Interviewer: The target is the tail completion protein of an uncultured Caudovirales phage: MSELPTVYEFSTNVADAKPPQPLPTGEYRATVRGIEPAVSKSSGNQMAVISYFVSPDQYPADYVDGNPEGTTSNFYLSLVDNPRNIWLLKQMCEMHGVVASKRINLTEFMGQDVVVSVSHEDYQGMPQARFRPVRAV

The starting antibody Fv, with its heavy (HC) and light (LC) chains each numbered sequentially, is: VH: QVQLVESGGGLVQPGRSLRLSCAASGFTFSSYFMHWVRQVPGKGLEWVSGISVIRGATVYADFVKGRFTIARDNAKNSLFLQMNSLRAEDTALYYCAKESYLDDNPTSWFDVWGQGTTVTVSS VL: AIQMTQSPSSLSASVGDRVTITCRTSQTISRSLNWYQQKPGKAPKLLIYDASKLQSGVPSRFSGSGYGTDFTLTISSLQPEDFATYFCQQYYDFPLAFGQGTKVEIK

In silico complex, binder last:
Amino acid sequence: MSELPTVYEFSTNVADAKPPQPLPTGEYRATVRGIEPAVSKSSGNQMAVISYFVSPDQYPADYVDGNPEGTTSNFYLSLVDNPRNIWLLKQMCEMHGVVASKRINLTEFMGQDVVVSVSHEDYQGMPQARFRPVRAV
Amino acid sequence: QVQLVESGGGLVQPGRSLRLSCAASGFTFSSYFMHWVRQVPGKGLEWVSGISVIRGATVYADFVKGRFTIARDNAKNSLFLQMNSLRAEDTALYYCAKESYLDDNPTSWFDVWGQGTTVTVSS
Amino acid sequence: AIQMTQSPSSLSASVGDRVTITCRTSQTISRSLNWYQQKPGKAPKLLIYDASKLQSGVPSRFSGSGYGTDFTLTISSLQPEDFATYFCQQYYDFPLAFGQGTKVEIK
């Protein structure tokens, strides 16, 4: 039978913990590290969840507390079949080097690089970084 | 807090050009679809043009195609409308407008508007 | 382009009246319709989005309904502060479009 200790010591005082600081606003190169189909819980609409990764070598000099392995954030792409959204989807495909056609294979987005814009949204009194793709690299 | 401030309106003669500017503050400008909407005396609101976050792709109303060019400078938090070959019917109050957040929901509206800048095209 | 036709162009009503404004579109736009209120000298303010959803901070006397080509804005009990012009706006397809407006006057 393994024994587990009941007392644990940490490198910093747990009472002094602060929320993680979000990636500063600005533009960054991001890589698609995931893309999955999904259904919106609130609307029932079809969407794709794109995971963008920003490498830590791009962090601003004053962003010293960021995740040393990099930053990932999800972007939610609507797949609703209406003309306005299809026009936006065309822009997304072309920006990621994916051929825009009647049939779109989401897996073609994997590993593609784009420039993302990072903004902050307030969530329960704390800022969270939100990534939006803005142009091809 | 969130602000849009238009400038560059004025009185011009038909056939001339004018460039409108919109200075944005209090939000991450590069993350939002931006628009020009005009209010024509006696005709109400008319959508003029939009420029997306994604690729900076542009769309125009039919009545201004080929004459107007929308542009954005994300580094300067600025939106522009270059208006060429102006006509009397272009006389209006021009609003800069920010679109609501869209990336996980196709529902959209203009959530922030500037005060507008007046363009008068007259001999 | 999608044509947007509001009815009536103007109306006069008394405080407490039920007011109904319609917006008709030249092709289906599903639920992709917003309603705005504009008071003199001010920018438009969103009332209703997605045909029927009430924007935060908007009084519950405002409601929207419709799908496809026929849409309605209702003010269940008109108040003095509801003197304004009301616009429908479609976001289904580019070019985006507004209705011509309905001016509501209070007697």

Designer: Every structure and every change in binding described here is a prediction, not a measurement.

Interviewer: What comes of proline in place of HC Asp103, with aspartate in place of HC Asn105?

Designer: The design ranks higher than the start and becomes the parent. HC 103 trades a salt bridge with the target's Arg130 for packing on Tyr76, while HC 105, previously out of steady contact, grazes Ser42. Proline may stiffen the CDR-H3 loop, but either substitution could be responsible.

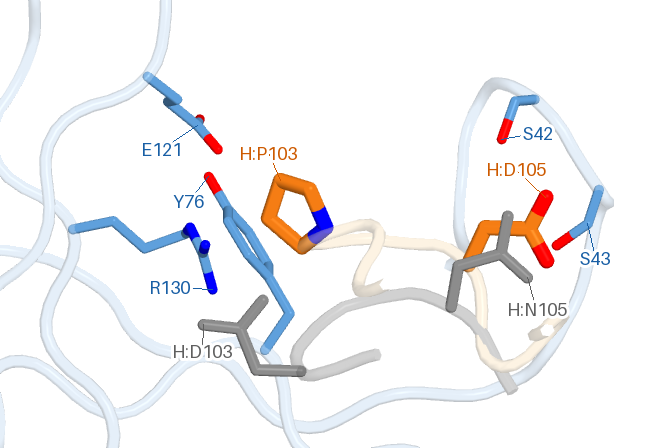
HC Pro103 and Asp105 near target Ser42, Tyr76 and Arg130, with the old binder laid onto the new pose, old side chains gray, new ones orange and target residues blue. The close-ups each come from a single predicted structure, whose polar contacts are dashed; the description keeps to bonds found in a majority of the models.

Interviewer: And lysine in place of HC Pro106, with histidine in place of LC Asp93?

Designer: That ranks far lower. In the parent, HC Pro106 rests on the target's Ser78 and LC Asp93 on Pro83. The new complex cannot be placed reliably, so its contacts offer no explanation.

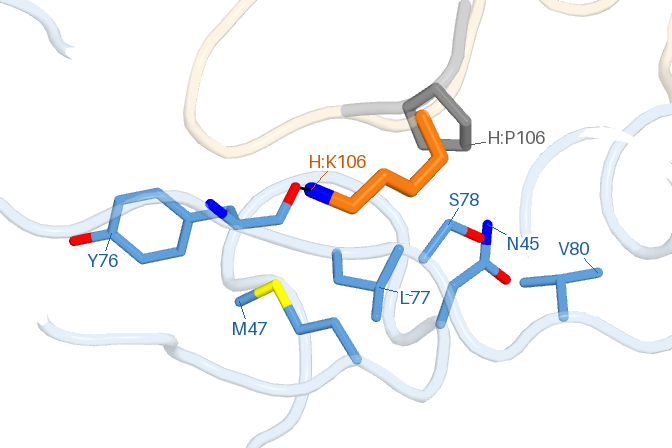
The lysine substitution at HC 106, near target Tyr76, Ser78 and Val80.

Interviewer: What about leucine in place of HC Ala57 and alanine in place of HC Val59?

Designer: Much lower, with an uncertain binding geometry. Both original residues lie against the target's Trp87, and HC Ala57 also meets Gln91. Enlarging one and shrinking the other may spoil a close fit around the indole ring.

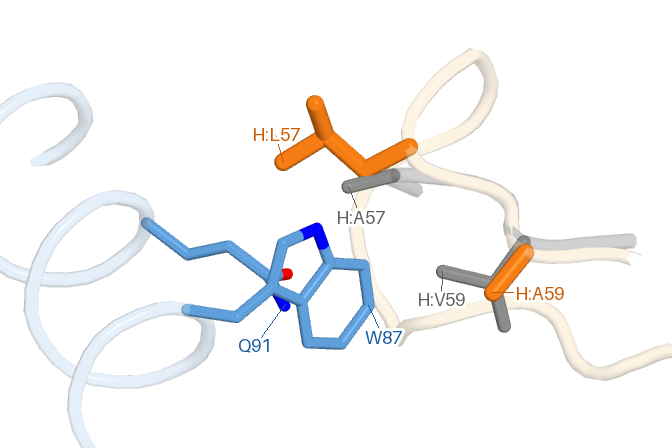
HC Leu57 and Ala59 beside target Trp87 and Gln91.

Interviewer: Suppose we take glutamine in place of HC Glu99 and methionine in place of HC Asp104.

Designer: The design ranks far below the parent and has no dependable pose. HC Glu99 pairs with the target's Arg84, while HC Asp104 makes a backbone hydrogen bond to Ser40 and packs against Met47 and Tyr76. Removing both negative charges may be the cost.

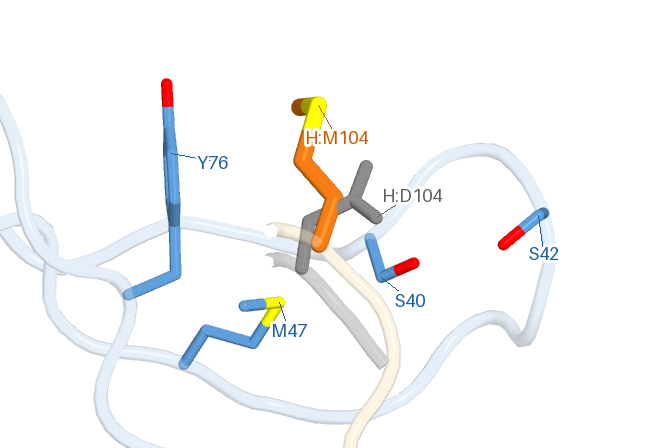
The methionine substitution at HC 104, near target Ser40, Met47 and Tyr76.

Interviewer: How does threonine in place of HC Ser30 fare, alongside tryptophan in place of HC Val53?

Designer: It ranks about level, so the parent stays. Threonine preserves the hydrogen bond to the target's Ser117. Tryptophan covers Arg132 and Val134, as valine does, and adds a hydrogen bond to the Pro133 backbone. There seems to be room for a large ring, without a net gain here.

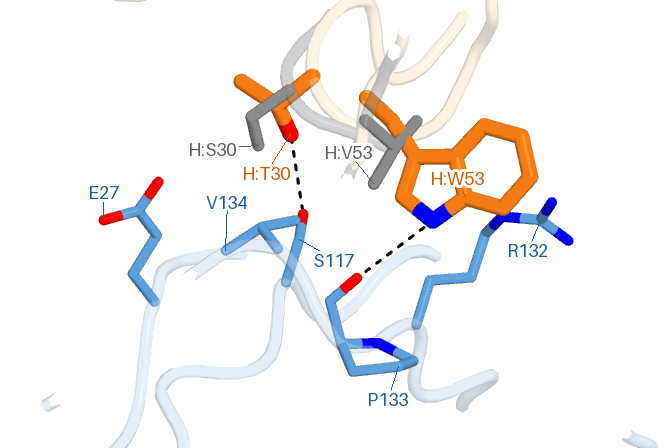
HC Thr30 and Trp53 with target Ser117, Arg132, Pro133 and Val134.

Interviewer: What happens with asparagine in place of LC Tyr92 and alanine in place of LC Phe94?

Designer: The ranking falls sharply, and no convincing pose emerges. LC Tyr92 lies over the target's Asn82 and Pro83 and bonds backbone to backbone with Arg84; LC Phe94 covers Arg84 and Trp87. Losing both rings probably strips away much of the light chain's packing surface.

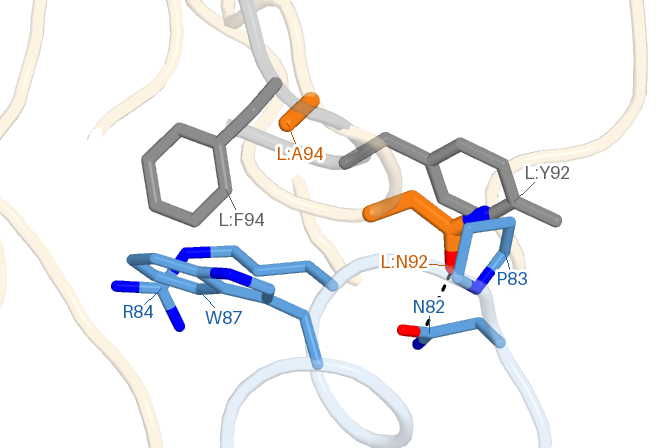
LC Asn92 and Ala94 near target Asn82, Pro83, Arg84 and Trp87.

Interviewer: And asparagine in place of HC Val53, with aspartate in place of LC Tyr91?

Designer: This ranks higher, and both are carried forward. HC 53 gives up packing on the target's Arg132 and Val134, merely brushing Pro133 and Val134. LC 91 goes from glancing contact with Arg84 to a backbone hydrogen bond. Elsewhere, HC Ser31 picks up Arg132 and HC Tyr101 reaches Phe75, so the gain may reflect a wider resettling.

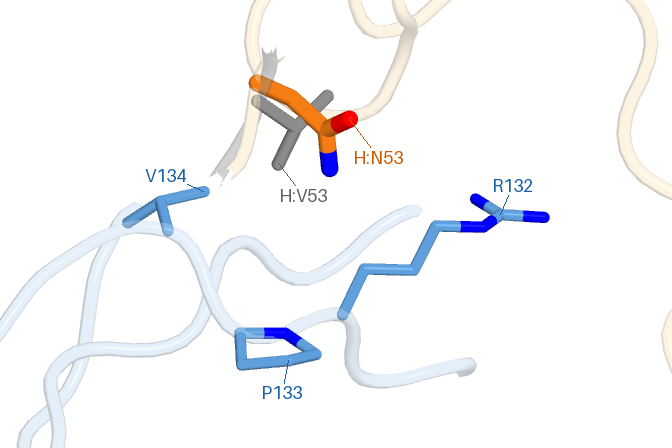
The asparagine substitution at HC 53, beside target Arg132, Pro133 and Val134.

Interviewer: What of glycine in place of HC Arg55, with asparagine in place of HC Ala57?

Designer: It ranks far lower, and the pose is unresolved. The parent's HC Arg55 lies along the target's Gln91, Glu94 and Met95, hydrogen bonding to Gln91 and forming a salt bridge with Glu94. Glycine has no side chain for that, and asparagine may crowd Trp87 where alanine fits.

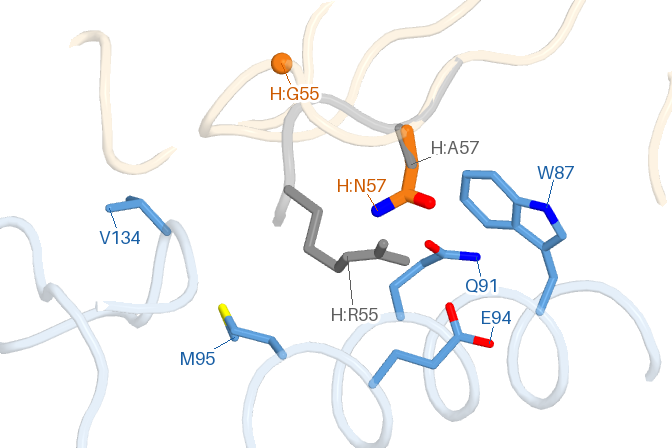
HC Gly55 and Asn57, laid onto the earlier design's pose, near target Trp87, Gln91 and Glu94.

Interviewer: How about phenylalanine in place of HC Asn53 and tyrosine in place of LC Asp91?

Designer: The design ranks far higher and becomes the parent. Where asparagine hardly makes contact, phenylalanine packs against the target's Phe75, Arg132 and Pro133, a surface well suited to a flat, nonpolar ring. The restored LC tyrosine packs on Arg84 instead of hydrogen bonding, and HC Tyr32 gains a bond to Glu121. Only phenylalanine now separates this design from the earlier parent with HC Val53, so it accounts for the advance over that one.

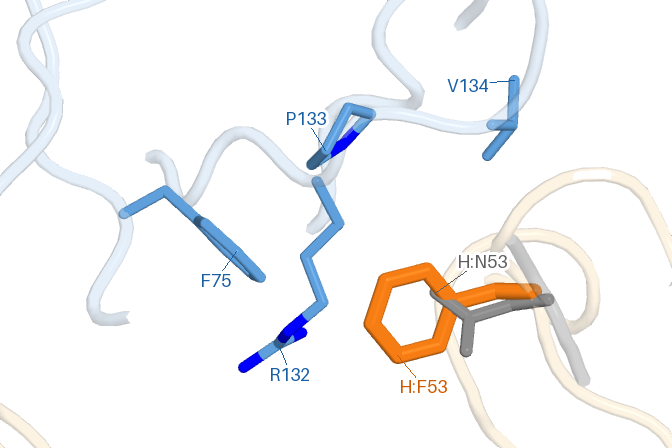
The phenylalanine substitution at HC 53, with target Phe75, Arg132 and Pro133.

Interviewer: What follows from arginine in place of HC Thr58 and aspartate in place of LC Tyr92?

Designer: A lower rank. HC 58 only skims the target's Trp87 either way. LC 92 keeps its Asn82 contact and backbone bond to Arg84 but loses Pro83. HC Arg55 also leaves Gln91 and Glu94 and approaches the like-charged Arg135, which may add to the penalty.

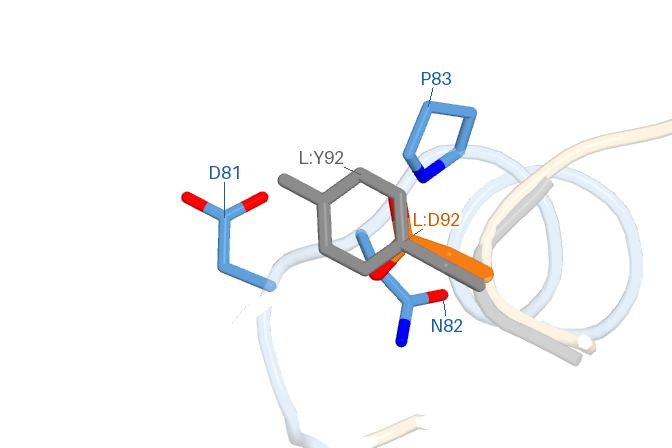
The aspartate substitution at LC 92, near target Asp81, Asn82 and Pro83.

Interviewer: And glutamate in place of both HC Ser30 and HC Arg55?

Designer: That ranks lower. HC 30 loses its hydrogen bond to the target's Ser117. HC Glu55 keeps the backbone bond to Val134 and finds a salt bridge with Arg135, but abandons Gln91, Glu94 and Met95. The new charge pair apparently cannot repay those losses.

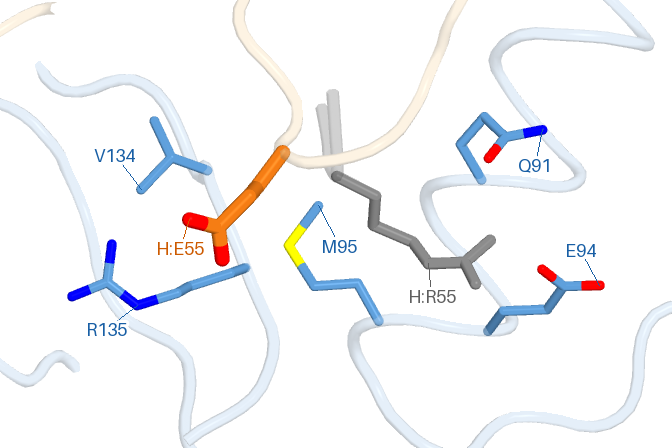
The glutamate substitution at HC 55, with target Gln91, Glu94, Met95 and Arg135.

Interviewer: What about glycine in place of HC Arg55, this time with valine in place of HC Leu102?

Designer: The parent ranks higher than this design. Glycine retains only the backbone bond to the target's Val134, and HC 102 loses a faint contact with Ser42. The missing arginine is the likelier cause, although HC Pro103 also lets go of Tyr123 and Arg130.

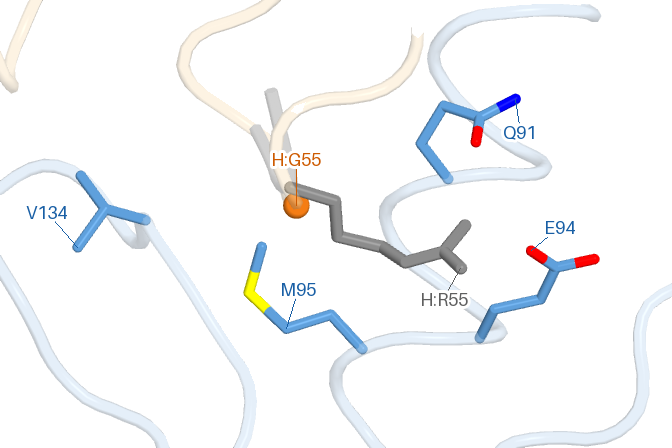
The glycine substitution at HC 55, near target Gln91, Glu94, Met95 and Val134.

Interviewer: Suppose aspartate goes in place of both HC Phe53 and HC Pro103.

Designer: The design ranks far lower, despite salt bridges from HC 53 to the target's Arg132 and HC 103 to Arg130. HC 53 loses Phe75 and Pro133, while HC 103 swaps Tyr123 for Tyr76 and sits near the like-charged Glu121. Charge pairing seems a poor exchange for the parent's packing.

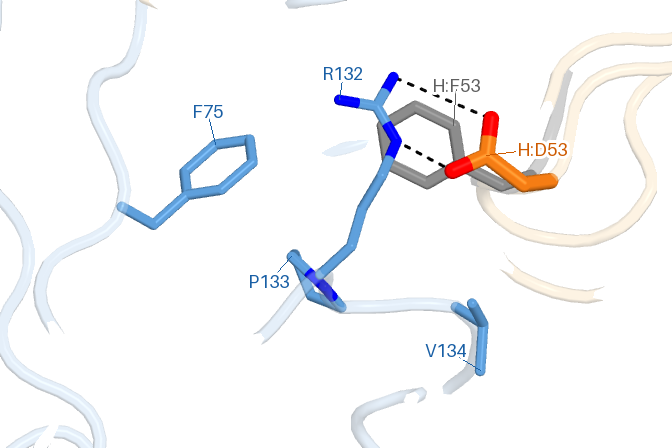
The aspartate substitution at HC 53, beside target Phe75, Arg132 and Pro133.

Interviewer: How does tyrosine in place of HC Phe53 do, with tryptophan in place of LC Asp93?

Designer: It falls far down the ranking. Tyrosine keeps the target's Arg132 but loses Phe75 and Pro133, perhaps because its hydroxyl fits poorly there. Tryptophan extends the LC 93 contact from Pro83 to Arg84 and Trp87, yet HC Arg55 loses Gln91. Neither substitution can be blamed alone.

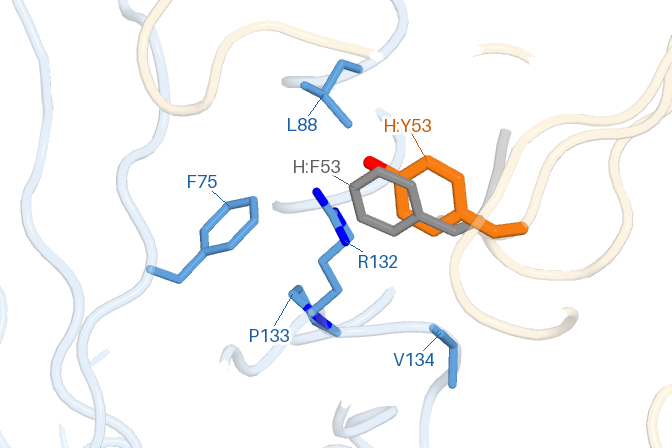
The tyrosine substitution at HC 53, with target Phe75, Leu88, Arg132 and Pro133.

Interviewer: And threonine in place of HC Phe53, with glycine in place of HC Arg55?

Designer: Far lower. Threonine packs on the target's Val134 and bonds to its backbone, but leaves Phe75, Arg132 and Pro133. Glycine holds no lasting contact, and HC Ile54 shifts from Gln91 toward Val134 and Arg135. CDR-H2 appears to slip without its large side chains.

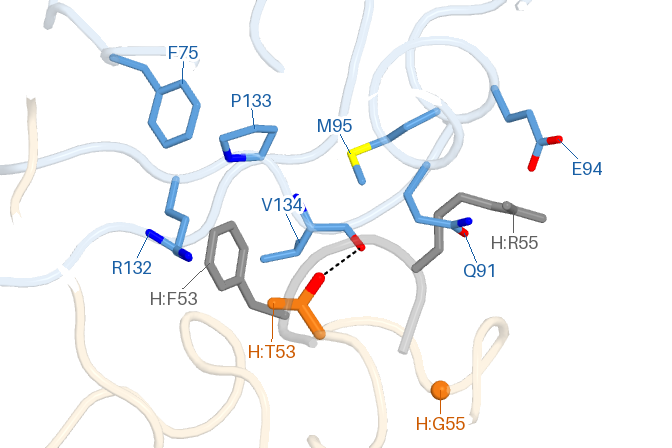
HC Thr53 and Gly55 near target Phe75, Glu94, Arg132 and Val134.

Interviewer: What comes of tyrosine in place of HC Asp104 and glutamate in place of LC Phe94?

Designer: This ranks far beneath the parent. HC 104 stays on the target's Tyr76, exchanging a hydrogen bond to Ser42 for a backbone bond to Ser40. LC Glu94 forms a salt bridge with Arg84 but loses Trp87, as do HC Phe33 and Val59. Uncovering that tryptophan is a plausible cause.

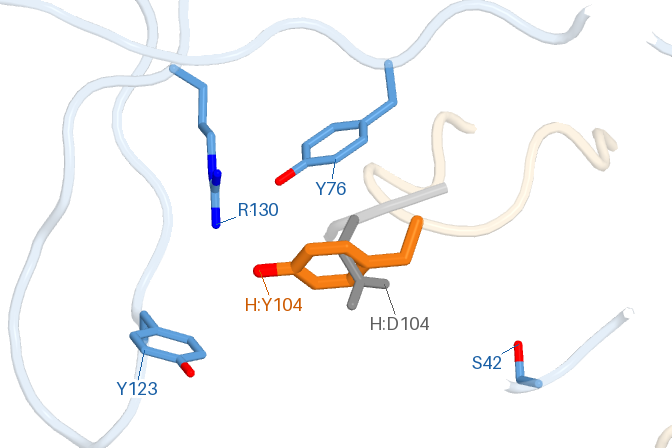
The tyrosine substitution at HC 104, near target Ser42, Tyr76, Tyr123 and Arg130.

Interviewer: What about valine in place of HC Thr107 and alanine in place of HC Trp109?

Designer: It ranks far lower, which the direct contacts do not explain. HC 107 moves from grazing the target's Ser43 to grazing Asn45, and HC 109 has no stable target contact either way. The tryptophan may support the loop, since HC Pro103 loses Tyr123 and Arg130, and HC Asp105 loses its bond to Ser40.

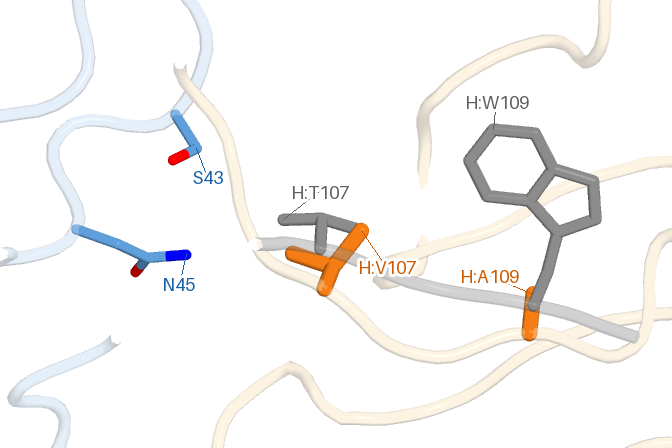
HC Val107 and Ala109, with target Ser43 and Asn45.

Interviewer: Which design is best overall?

Designer: The one with HC Phe53, Pro103 and Asp105 and the original light chain. It ranks far higher than the start, with a confidently predicted interface: VH: QVQLVESGGGLVQPGRSLRLSCAASGFTFSSYFMHWVRQVPGKGLEWVSGISFIRGATVYADFVKGRFTIARDNAKNSLFLQMNSLRAEDTALYYCAKESYLPDDPTSWFDVWGQGTTVTVSS VL: AIQMTQSPSSLSASVGDRVTITCRTSQTISRSLNWYQQKPGKAPKLLIYDASKLQSGVPSRFSGSGYGTDFTLTISSLQPEDFATYFCQQYYDFPLAFGQGTKVEIK

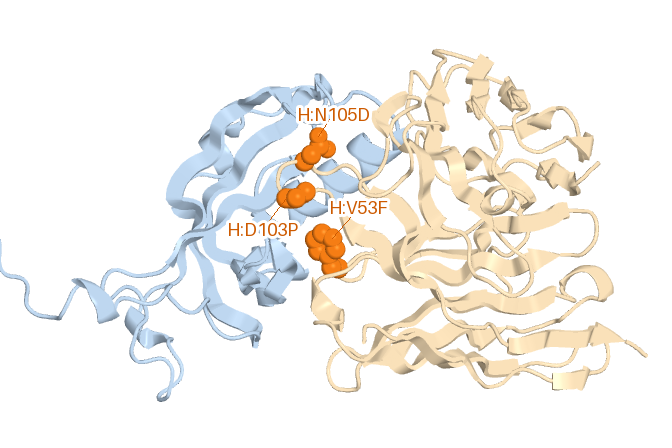
The whole final complex, target pale blue and binder pale orange, with side chains that differ from the start as orange spheres.

Interviewer: So what does this target want from a binder?

Designer: The predictions favor a nonpolar ring at HC 53, specifically phenylalanine, against the target's Phe75, Arg132 and Pro133. Along the helix, they favor HC Ile54 on Gln91, Met92 and Met95, and a long, positive HC Arg55 reaching Glu94. Target Trp87 is best kept enclosed by HC Phe33, the compact HC Ala57 and Val59, and LC Phe94, with the LC tyrosines at 91 and 92 covering Asn82 to Arg84.

In CDR-H3, the favored pattern is HC prolines at 103 and 106, packing on target Tyr123 and Tyr76 respectively, with aspartates at 104 and 105 bonding to Ser40, Ser42 and Ser43. A small hydroxyl side chain at HC 30 suits target Ser117.

Because substitutions come in pairs, most single preferences remain inferences. Still, the predictions argue against trading aromatic packing for salt bridges, removing HC Arg55, or shrinking a possible support such as HC Trp109 just because it does not touch the target.